# Reshaping a minibinder against a Chlorella ligase

The target is UDP-N-acetylmuramoyl-tripeptide-D-alanyl-D-alanine ligase from the Chlorella clade, possibly just one domain of it.

Target sequence: MVGLIRQARSAATAELDPEYRMALARTRQATAIHRAIGFLITGSRARAHVEVRRALHQNSTCRAPLLSTQHSKADLAELYRLHLQESEVPADFGKLLQLRALLDLDFEAAEQIEQEVAQQAAFNI

Starting binder sequence: SRAEIVREFLSKVRELAKMGYPEDGKFSVSYFYNIMKKNGDSEELMRMVEELMAEIDERQARKAQ

Predicted starting complex, target first:
């Protein structure tokens, strides 16, 4: 009987843990994006890219608004461009959609950046 | 464990505040607190979160001086 009660508590705790893990993942993503902007502004593009990749490593599928509105749209868009320019392997489409959501990029802005990066890469061949 | 998750969350929120984003830290804490309250988490864990909110408010008050 005691074992069944403890198992029931563990099951209830397990149901709560997914929500906590998601909230932590979103907080880790926000922290990484804020760090990335800070590095971008100070000219540390390699470190900014590391933080963008760290944000994408969080396996969150929820589109979460950026927790702060202190960043300009241009700076957020530049993180998207940086990711496209610096990635050694093209990111899968799911990761790009996740990044668009994290950076609050609409469809047109993201597509324009993708075209510009592709044109620059083709030009440099 | 849940206590480990809570401690890491609080650490990340403190980091946000130190980076200059205390409002984002408070938003994240409020979001987390609402999850805890909705799910009936222990008063001990909820007190840990409340203490962090007070800590962030105190830091912001000192910076405003």
């Amino acid at each position: 009987m005691v074992g069944l009660i403890r198992q029931a508590r563990s099951a209830a705790t397990a149901e709560l843990d997914p929500e906590y893990r998601m909230a932590l993942a979103r907080t880790r993503q926000a922290t990484a994006i804020h760090r990335a902007i800070g590095f971008l502004i100070t000219g540390s593009r390699a470190r900014a890219h590391v933080e963008v990749r760290r944000a994408l490593h969080q396996n969150s599928t929820c589109r979460a608004p950026l927790l702060s509105t202190q960043h300009s749209k241009a700076d957020l868009a530049e993180l998207y461009r940086l990711h496209l320019q610096e990635s050694e392997v093209p990111a899968d489409f799911g990761k790009l959609l996740q990044l668009r959501a994290l950076l609050d990029l609409d469809f047109e802005a993201a597509e324009q950046i993708e075209q510009e990066v592709a044109q620059q890469a083709a030009f440099n061949i | 464990s849940r206590a480990e998750i809570v401690r890491e969350f609080l650490s990340k929120v403190r980091e946000l505040a130190k980076m200059g984003y205390p409002e984002d830290g408070k938003f994240s804490v409020s979001y987390f607190y609402n999850i805890m309250k909705k799910n009936g988490d222990s008063e001990e864990l909820m007190r840990m979160v409340e203490e962090l909110m007070a800590e962030i408010d105190e830091r912001q008050a000192r910076k405003a001086q």

Every structure and binding outcome here is a computer prediction, and none is measured in an experiment.

## Trial 1

Q: Suppose we keep only variants predicted to improve binding. Does the binder replacement D24->F qualify?

A: It doesn't; predicted binding goes down. D24, in the binder's second helix, hydrogen bonds to target H34 and S68 and rests against L67. With phenylalanine, the binder can no longer be placed reliably. A bulky ring that cannot make those bonds probably suits this polar spot poorly.

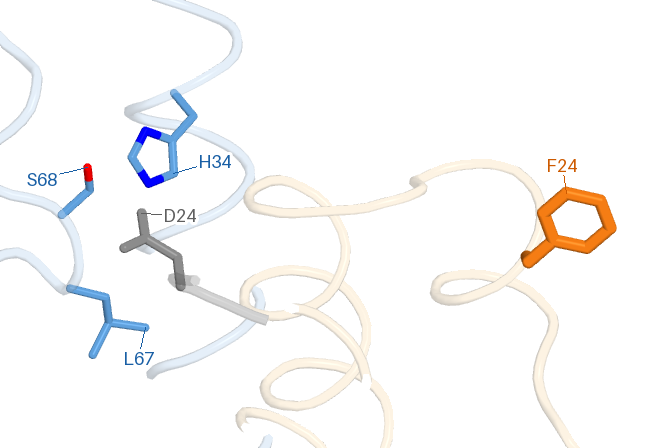
D24->F is laid onto the earlier pose near target H34, L67 and S68, with the old side chain gray, the new one orange and target residues blue. Here and below, any dashes link polar atoms that lie close in one sampled model; a bond that most other predictions lack is treated as absent in the text.

## Trial 2

Q: Is the D24->N variant predicted to strengthen or weaken binding?

A: It is predicted to weaken it, and its position on the target is again uncertain. Asparagine keeps aspartate's size but drops the charge and turns an acceptor oxygen into a donor group. That may upset the bonds to target H34 and S68. D24 stays.

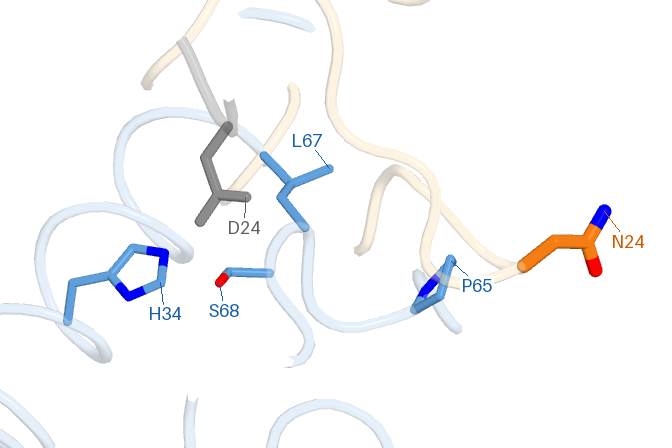
D24->N is laid onto the earlier pose near target H34, P65, L67 and S68.

## Trial 3

Q: Do F27->I and Y31->W together leave predicted affinity intact?

A: No, predicted affinity drops. Both positions lie in the binder's second helix, where F27 leans on target L67 and Y31 on target A23. The variant finds no dependable binding arrangement. Either the branched isoleucine or the larger tryptophan could be responsible, and neither is kept.

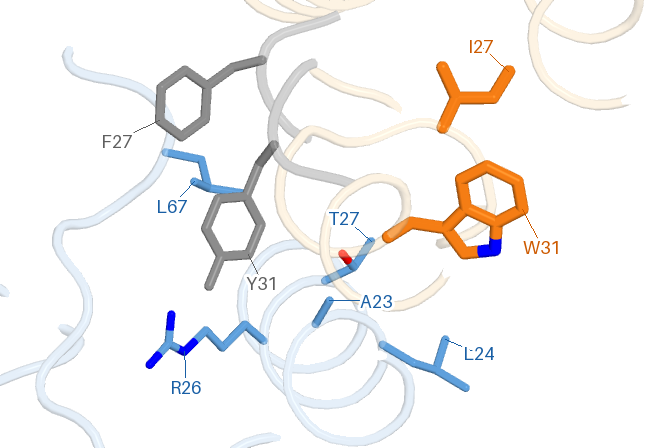
F27->I and Y31->W are laid onto the earlier pose near target A23, L24, R26, T27 and L67.

## Trial 4

Q: If F27->E were adopted, would it be worth keeping for predicted binding?

A: Yes, predicted binding improves. The binder gives up the ring's contact with target L67, and the glutamate only grazes target S68. So faint a contact does not explain the gain, though a polar side chain may sit more comfortably beside this target loop. E27 joins the best design so far.

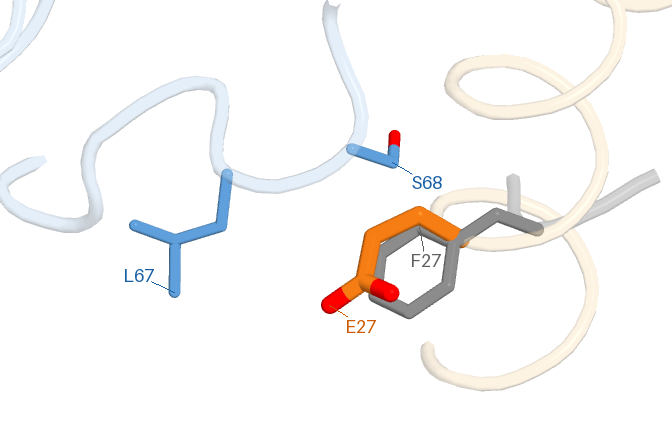
F27->E is shown with target L67 and S68.

## Trial 5

Q: True or false: the Y21->R variant is predicted to bind less tightly than the best design so far.

A: True, and the predicted loss is large. Y21, in the loop between the binder's first two helices, lies against target H34 and H71. With arginine, the modelled complex becomes unreliable. The histidines plausibly favor a broad aromatic ring over a flexible, positive chain. Y21 stays.

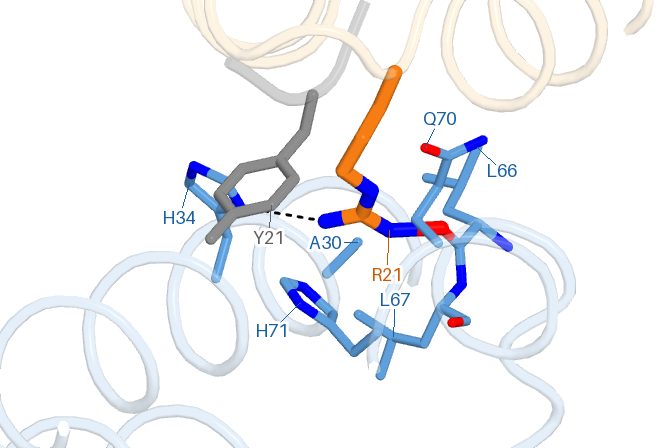
Y21->R is shown with target A30, H34, L66, L67, Q70 and H71.

## Trial 6

Q: Would the Y31->F variant be preferred over the best design so far for engaging the target?

A: No; neither is predicted to bind better. Phenylalanine meets target A23 just as the binder's tyrosine does. This suggests that the ring supplies the contact and the hydroxyl adds little at this stage. Y31 is retained.

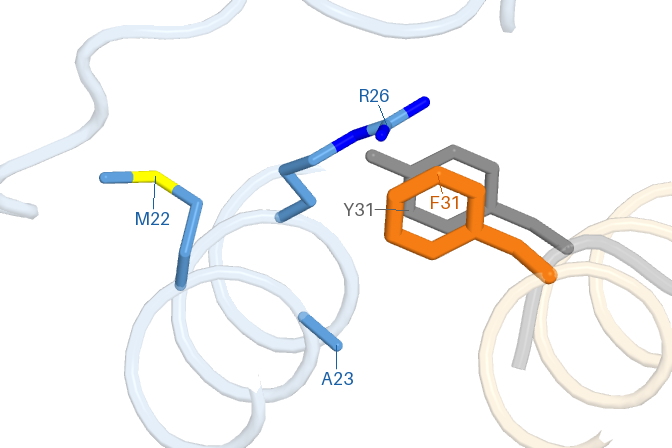
Y31->F is shown with target M22, A23 and R26.

## Trial 7

Q: If only a predicted gain earns a place, does E8->Y qualify?

A: It doesn't; predicted binding is flat. E8, in the binder's first helix, touches target L24 and forms a salt bridge with R28. Tyrosine still touches L24, trades the salt bridge for a hydrogen bond to R28, and reaches target R9.

Other contacts shift too. Binder F9 moves from target T27 to L24, binder R2 gains a hydrogen bond to target Y20, and binder E15 loses touch with target T31. The gains and losses appear to cancel, and E8 stays.

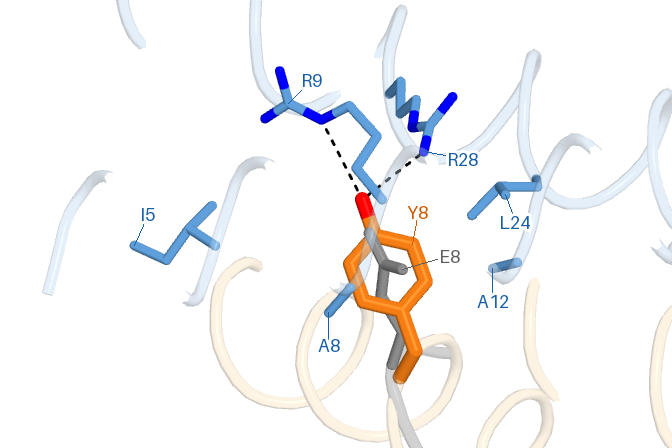
E8->Y is shown with the old binder laid onto the new pose, near target I5, A8, R9, A12, L24 and R28.

## Trial 8

Q: Should we expect F32->H to strengthen or weaken binding?

A: It is predicted to weaken it greatly. F32, in the binder's second helix, sits against target Y20 and A23, and the histidine variant cannot be positioned with any certainty. Histidine is also aromatic, but it is smaller and more polar. The likely lesson is that this patch needs a hydrophobic partner, and F32 remains.

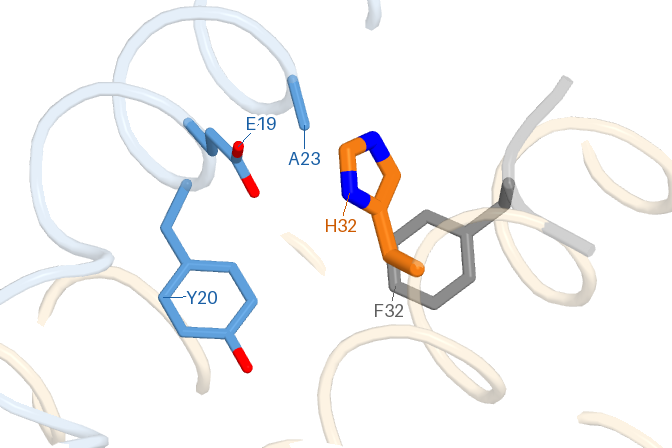
F32->H is shown with target E19, Y20 and A23.

## Trial 9

Q: Do L16->I and N39->K together leave predicted affinity intact?

A: More than intact; predicted affinity increases. In the binder's first helix, I16 keeps leucine's contacts with target T31 and H34 and adds A30. In the second helix, N39 only brushes target E19 and Y20, whereas the longer K39 lies against both and forms a salt bridge with E19.

Closer packing and the new charge pair could each help, but the credit cannot be divided. Both replacements are carried forward.

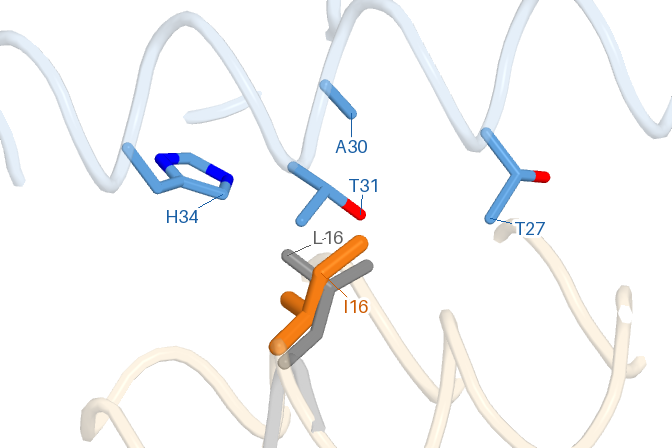
L16->I is shown with target T27, A30, T31 and H34.

## Trial 10

Q: Would D24->S be worth keeping for predicted binding?

A: Yes, predicted binding improves with it. By now, binder D24 touches and hydrogen bonds to target H34 but no longer holds S68. Serine keeps the bond to H34 with less bulk, while binder I16 loses its contact with target A30.

Phenylalanine and asparagine both fared worse here, though in an earlier design. One reading is that the site needs a suitable hydrogen bond partner, preferably a very small one, and can do without a charge. S24 is kept.

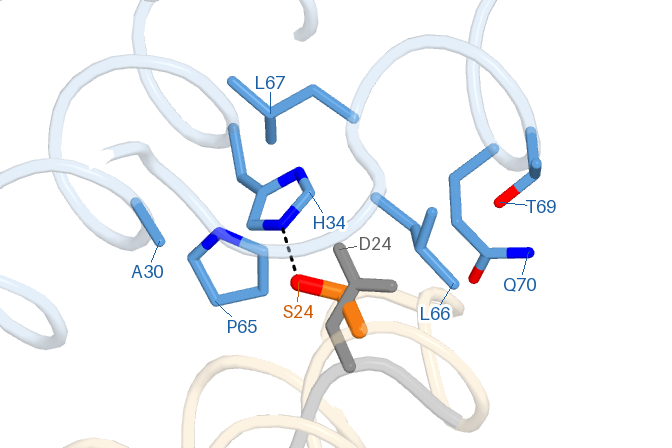
D24->S is shown with target A30, H34, P65, L66, L67, T69 and Q70.

## Trial 11

Q: True or false: the S28->H variant is predicted to bind less tightly than the best design so far.

A: False; it is predicted to bind more tightly. S28, in the binder's second helix, scarcely reaches target T27 and P65. Histidine fits against target T27, A30 and L66, and hydrogen bonds to T27 and the backbone of L66. It seems to fill a gap between the target's helix and loop while offering polar atoms to both.

Its neighbors gain as well. Binder S24 now touches target L67 and bonds through its backbone to Q70, while binder E27 bonds to the backbone of target S68. H28 is carried forward.

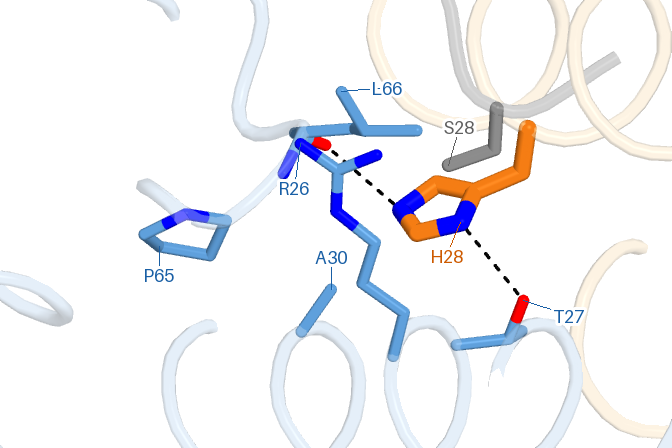
S28->H is shown with target R26, T27, A30, P65 and L66.

## Trial 12

Q: Would the I35->L variant be preferred over the best design so far?

A: No; predicted binding is about equal. At this position in the binder's second helix, both isomers rest against target E19 and Y20. Binder Y31 loses a contact with target R26, at no evident cost. The site seems to accept either hydrophobic shape, and I35 stays.

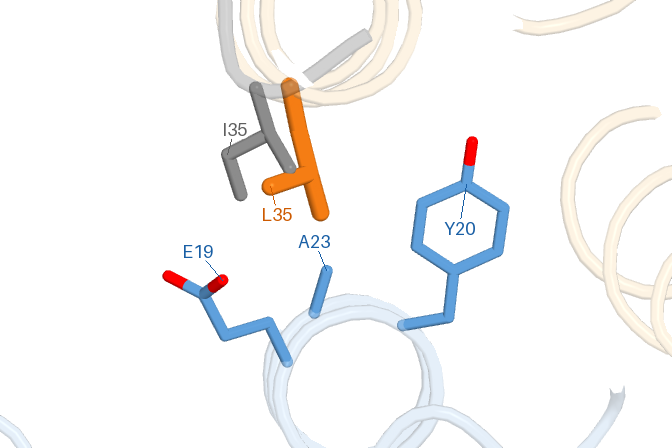
I35->L is shown with target E19, Y20 and A23.

## Trial 13

Q: We again require a predicted improvement in binding. Does V6->I qualify?

A: It doesn't; predicted binding holds level. Neither valine nor isoleucine makes lasting contact with the target from this position in the binder's first helix. The extra carbon presumably has nothing to offer the interface, and V6 remains.

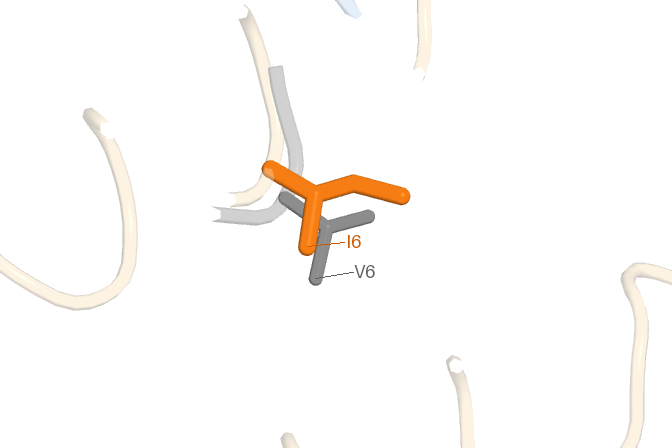
V6->I is shown with no target residue close enough to be drawn.

## Trial 14

Q: Are K12->R and E15->A together predicted to strengthen or weaken binding?

A: They are predicted to weaken it sharply. In the binder's first helix, K12 touches target T31 and lies near the like-charged R35, while E15 forms a salt bridge with R35. Alanine gives up that bridge. R12 lies against target T27 and R28, bringing its positive charge close to that of R28.

Binder I16 also loses target T31, and binder E23 and S24 lose hydrogen bonds to the target loop. The missing bridge and the repulsion are both plausible causes, but this trial cannot separate them. Both replacements are dropped.

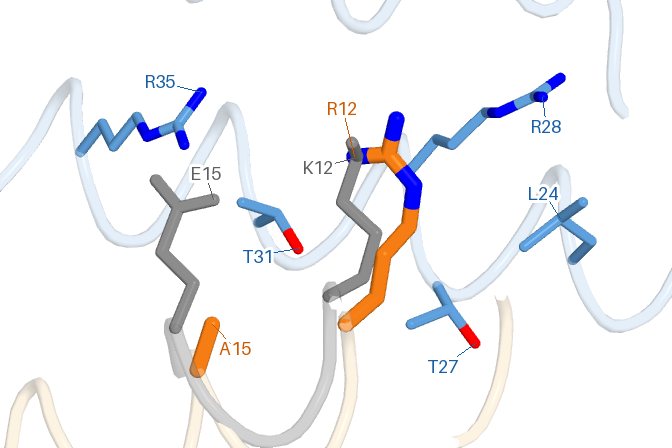
K12->R and E15->A are shown with target L24, T27, R28, T31 and R35.

## Trial 15

Q: Does K12->E leave the binder's predicted affinity intact?

A: Yes, predicted affinity is intact. Glutamate removes the like-charge pairing with target R35, forms a salt bridge with target R28 and hydrogen bonds to T31. These attractive contacts bring no clear gain, perhaps because exposed charges interact almost as well with water. K12 stays.

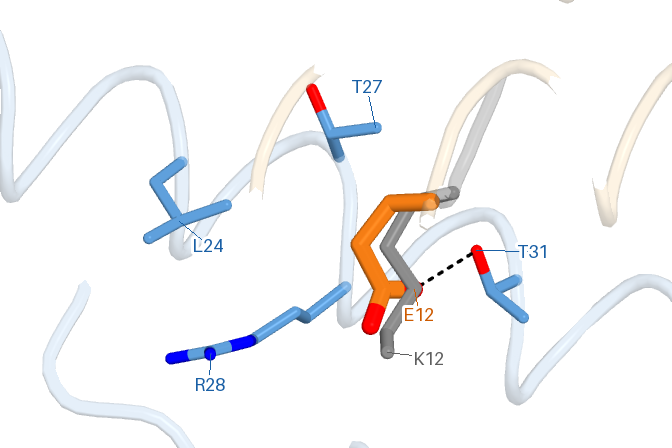
K12->E is shown with target L24, T27, R28 and T31.

## Trial 16

Q: If D41->E and K63->Q were adopted together, would predicted binding benefit?

A: Not especially; predicted binding barely changes. D41, in the loop after the binder's second helix, hydrogen bonds to target Y20. The longer glutamate keeps that bond and also leans on the tyrosine, but binder I5 loses contact with target Y20 and L24, which may offset this. Position 63, in the binder's third helix, has no persistent target contact either way. Neither replacement is kept.

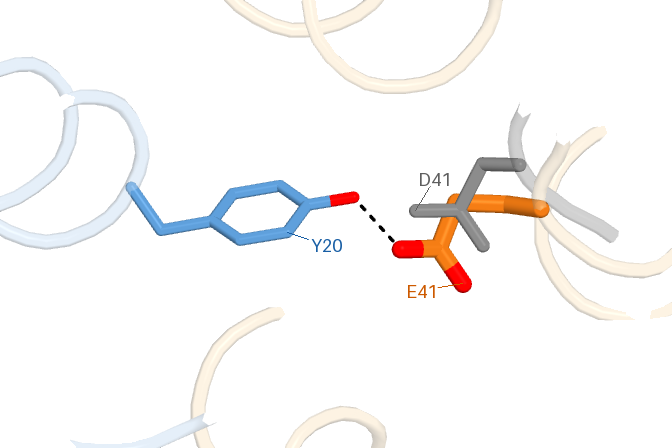
D41->E is shown with target Y20.

## Trial 17

Q: True or false: the V29->I variant is predicted to bind less tightly than the best design so far.

A: False; predicted binding is roughly equal. Although it lies in the binder's second helix, position 29 does not steadily engage the target with either side chain. Binder E23 loses a hydrogen bond to target Q70, with little apparent effect. V29 is retained.

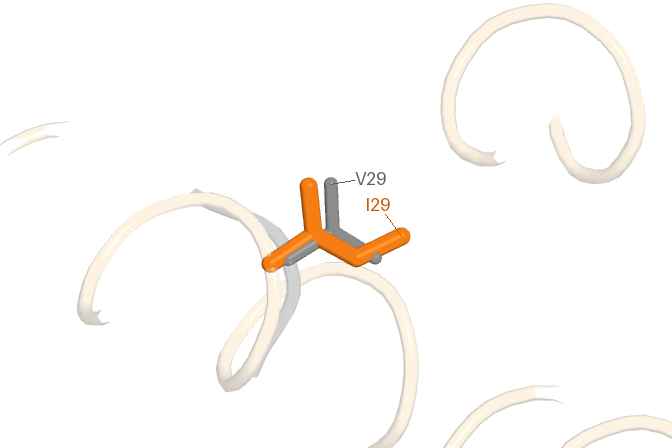
V29->I is shown with no target residue close enough to be drawn.

## Trial 18

Q: Would the Y21->L variant be preferred over the best design so far for engaging the target?

A: No, the best design so far is predicted to bind better. Leucine touches the same target residues as tyrosine: H34, Q70 and H71. Elsewhere, binder Y31 gains a hydrogen bond to target R26, and binder I16 loses target T31. Since arginine also fared worse at position 21, the flat aromatic ring probably fits these histidines especially well. Y21 stays.

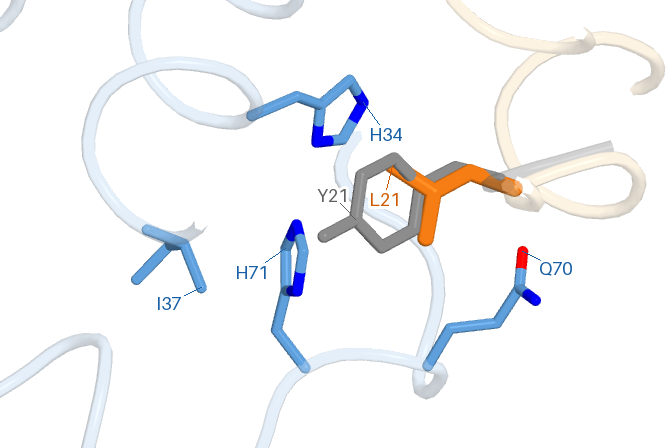
Y21->L is shown with target H34, I37, Q70 and H71.

## What this target wants

The best design overall carries L16->I, D24->S, F27->E, S28->H and N39->K. It is predicted to bind far better than the starting design, with a confidently modelled interface.

Final binder sequence: SRAEIVREFLSKVREIAKMGYPESGKEHVSYFYNIMKKKGDSEELMRMVEELMAEIDERQARKAQ

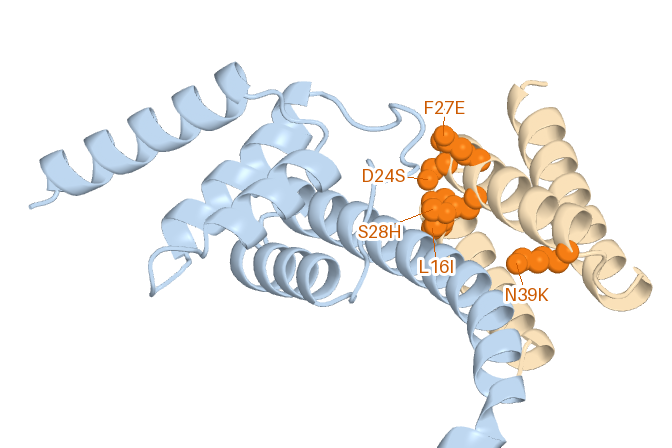
The final complex has the target in pale blue, the binder in pale orange and the side chains that differ from the start as orange spheres.

Around target Y20 and A23, the predictions favor hydrophobic cover. Binder F32 appears especially important, while position 31 accepts tyrosine or phenylalanine and position 35 accepts isoleucine or leucine. Binder I5 and M36 also cover target Y20, and D41 hydrogen bonds to it. Binder K38 and K39 pair with the neighboring target E19.

Between the target's helix and its loop from L66 to H71, the predictions favor a more polar fit: a small serine at binder position 24, glutamate at 27 and a histidine at 28 that bonds to both sides. They also favor tyrosine at binder position 21, against target H34 and H71.

Along the binder's first helix, the favored design places hydrophobic F9, I16 and M19 against target T27, T31 and H34, with acidic E8 and E15 facing target R28 and R35. A further salt bridge from binder position 12 brings no predicted gain, nor do conservative replacements away from the interface.

The predictions argue against histidine at binder position 32, arginine or leucine at 21, and phenylalanine or asparagine at 24. They also disfavor the pairs F27->I with Y31->W and K12->R with E15->A, though the blame within each pair is unresolved.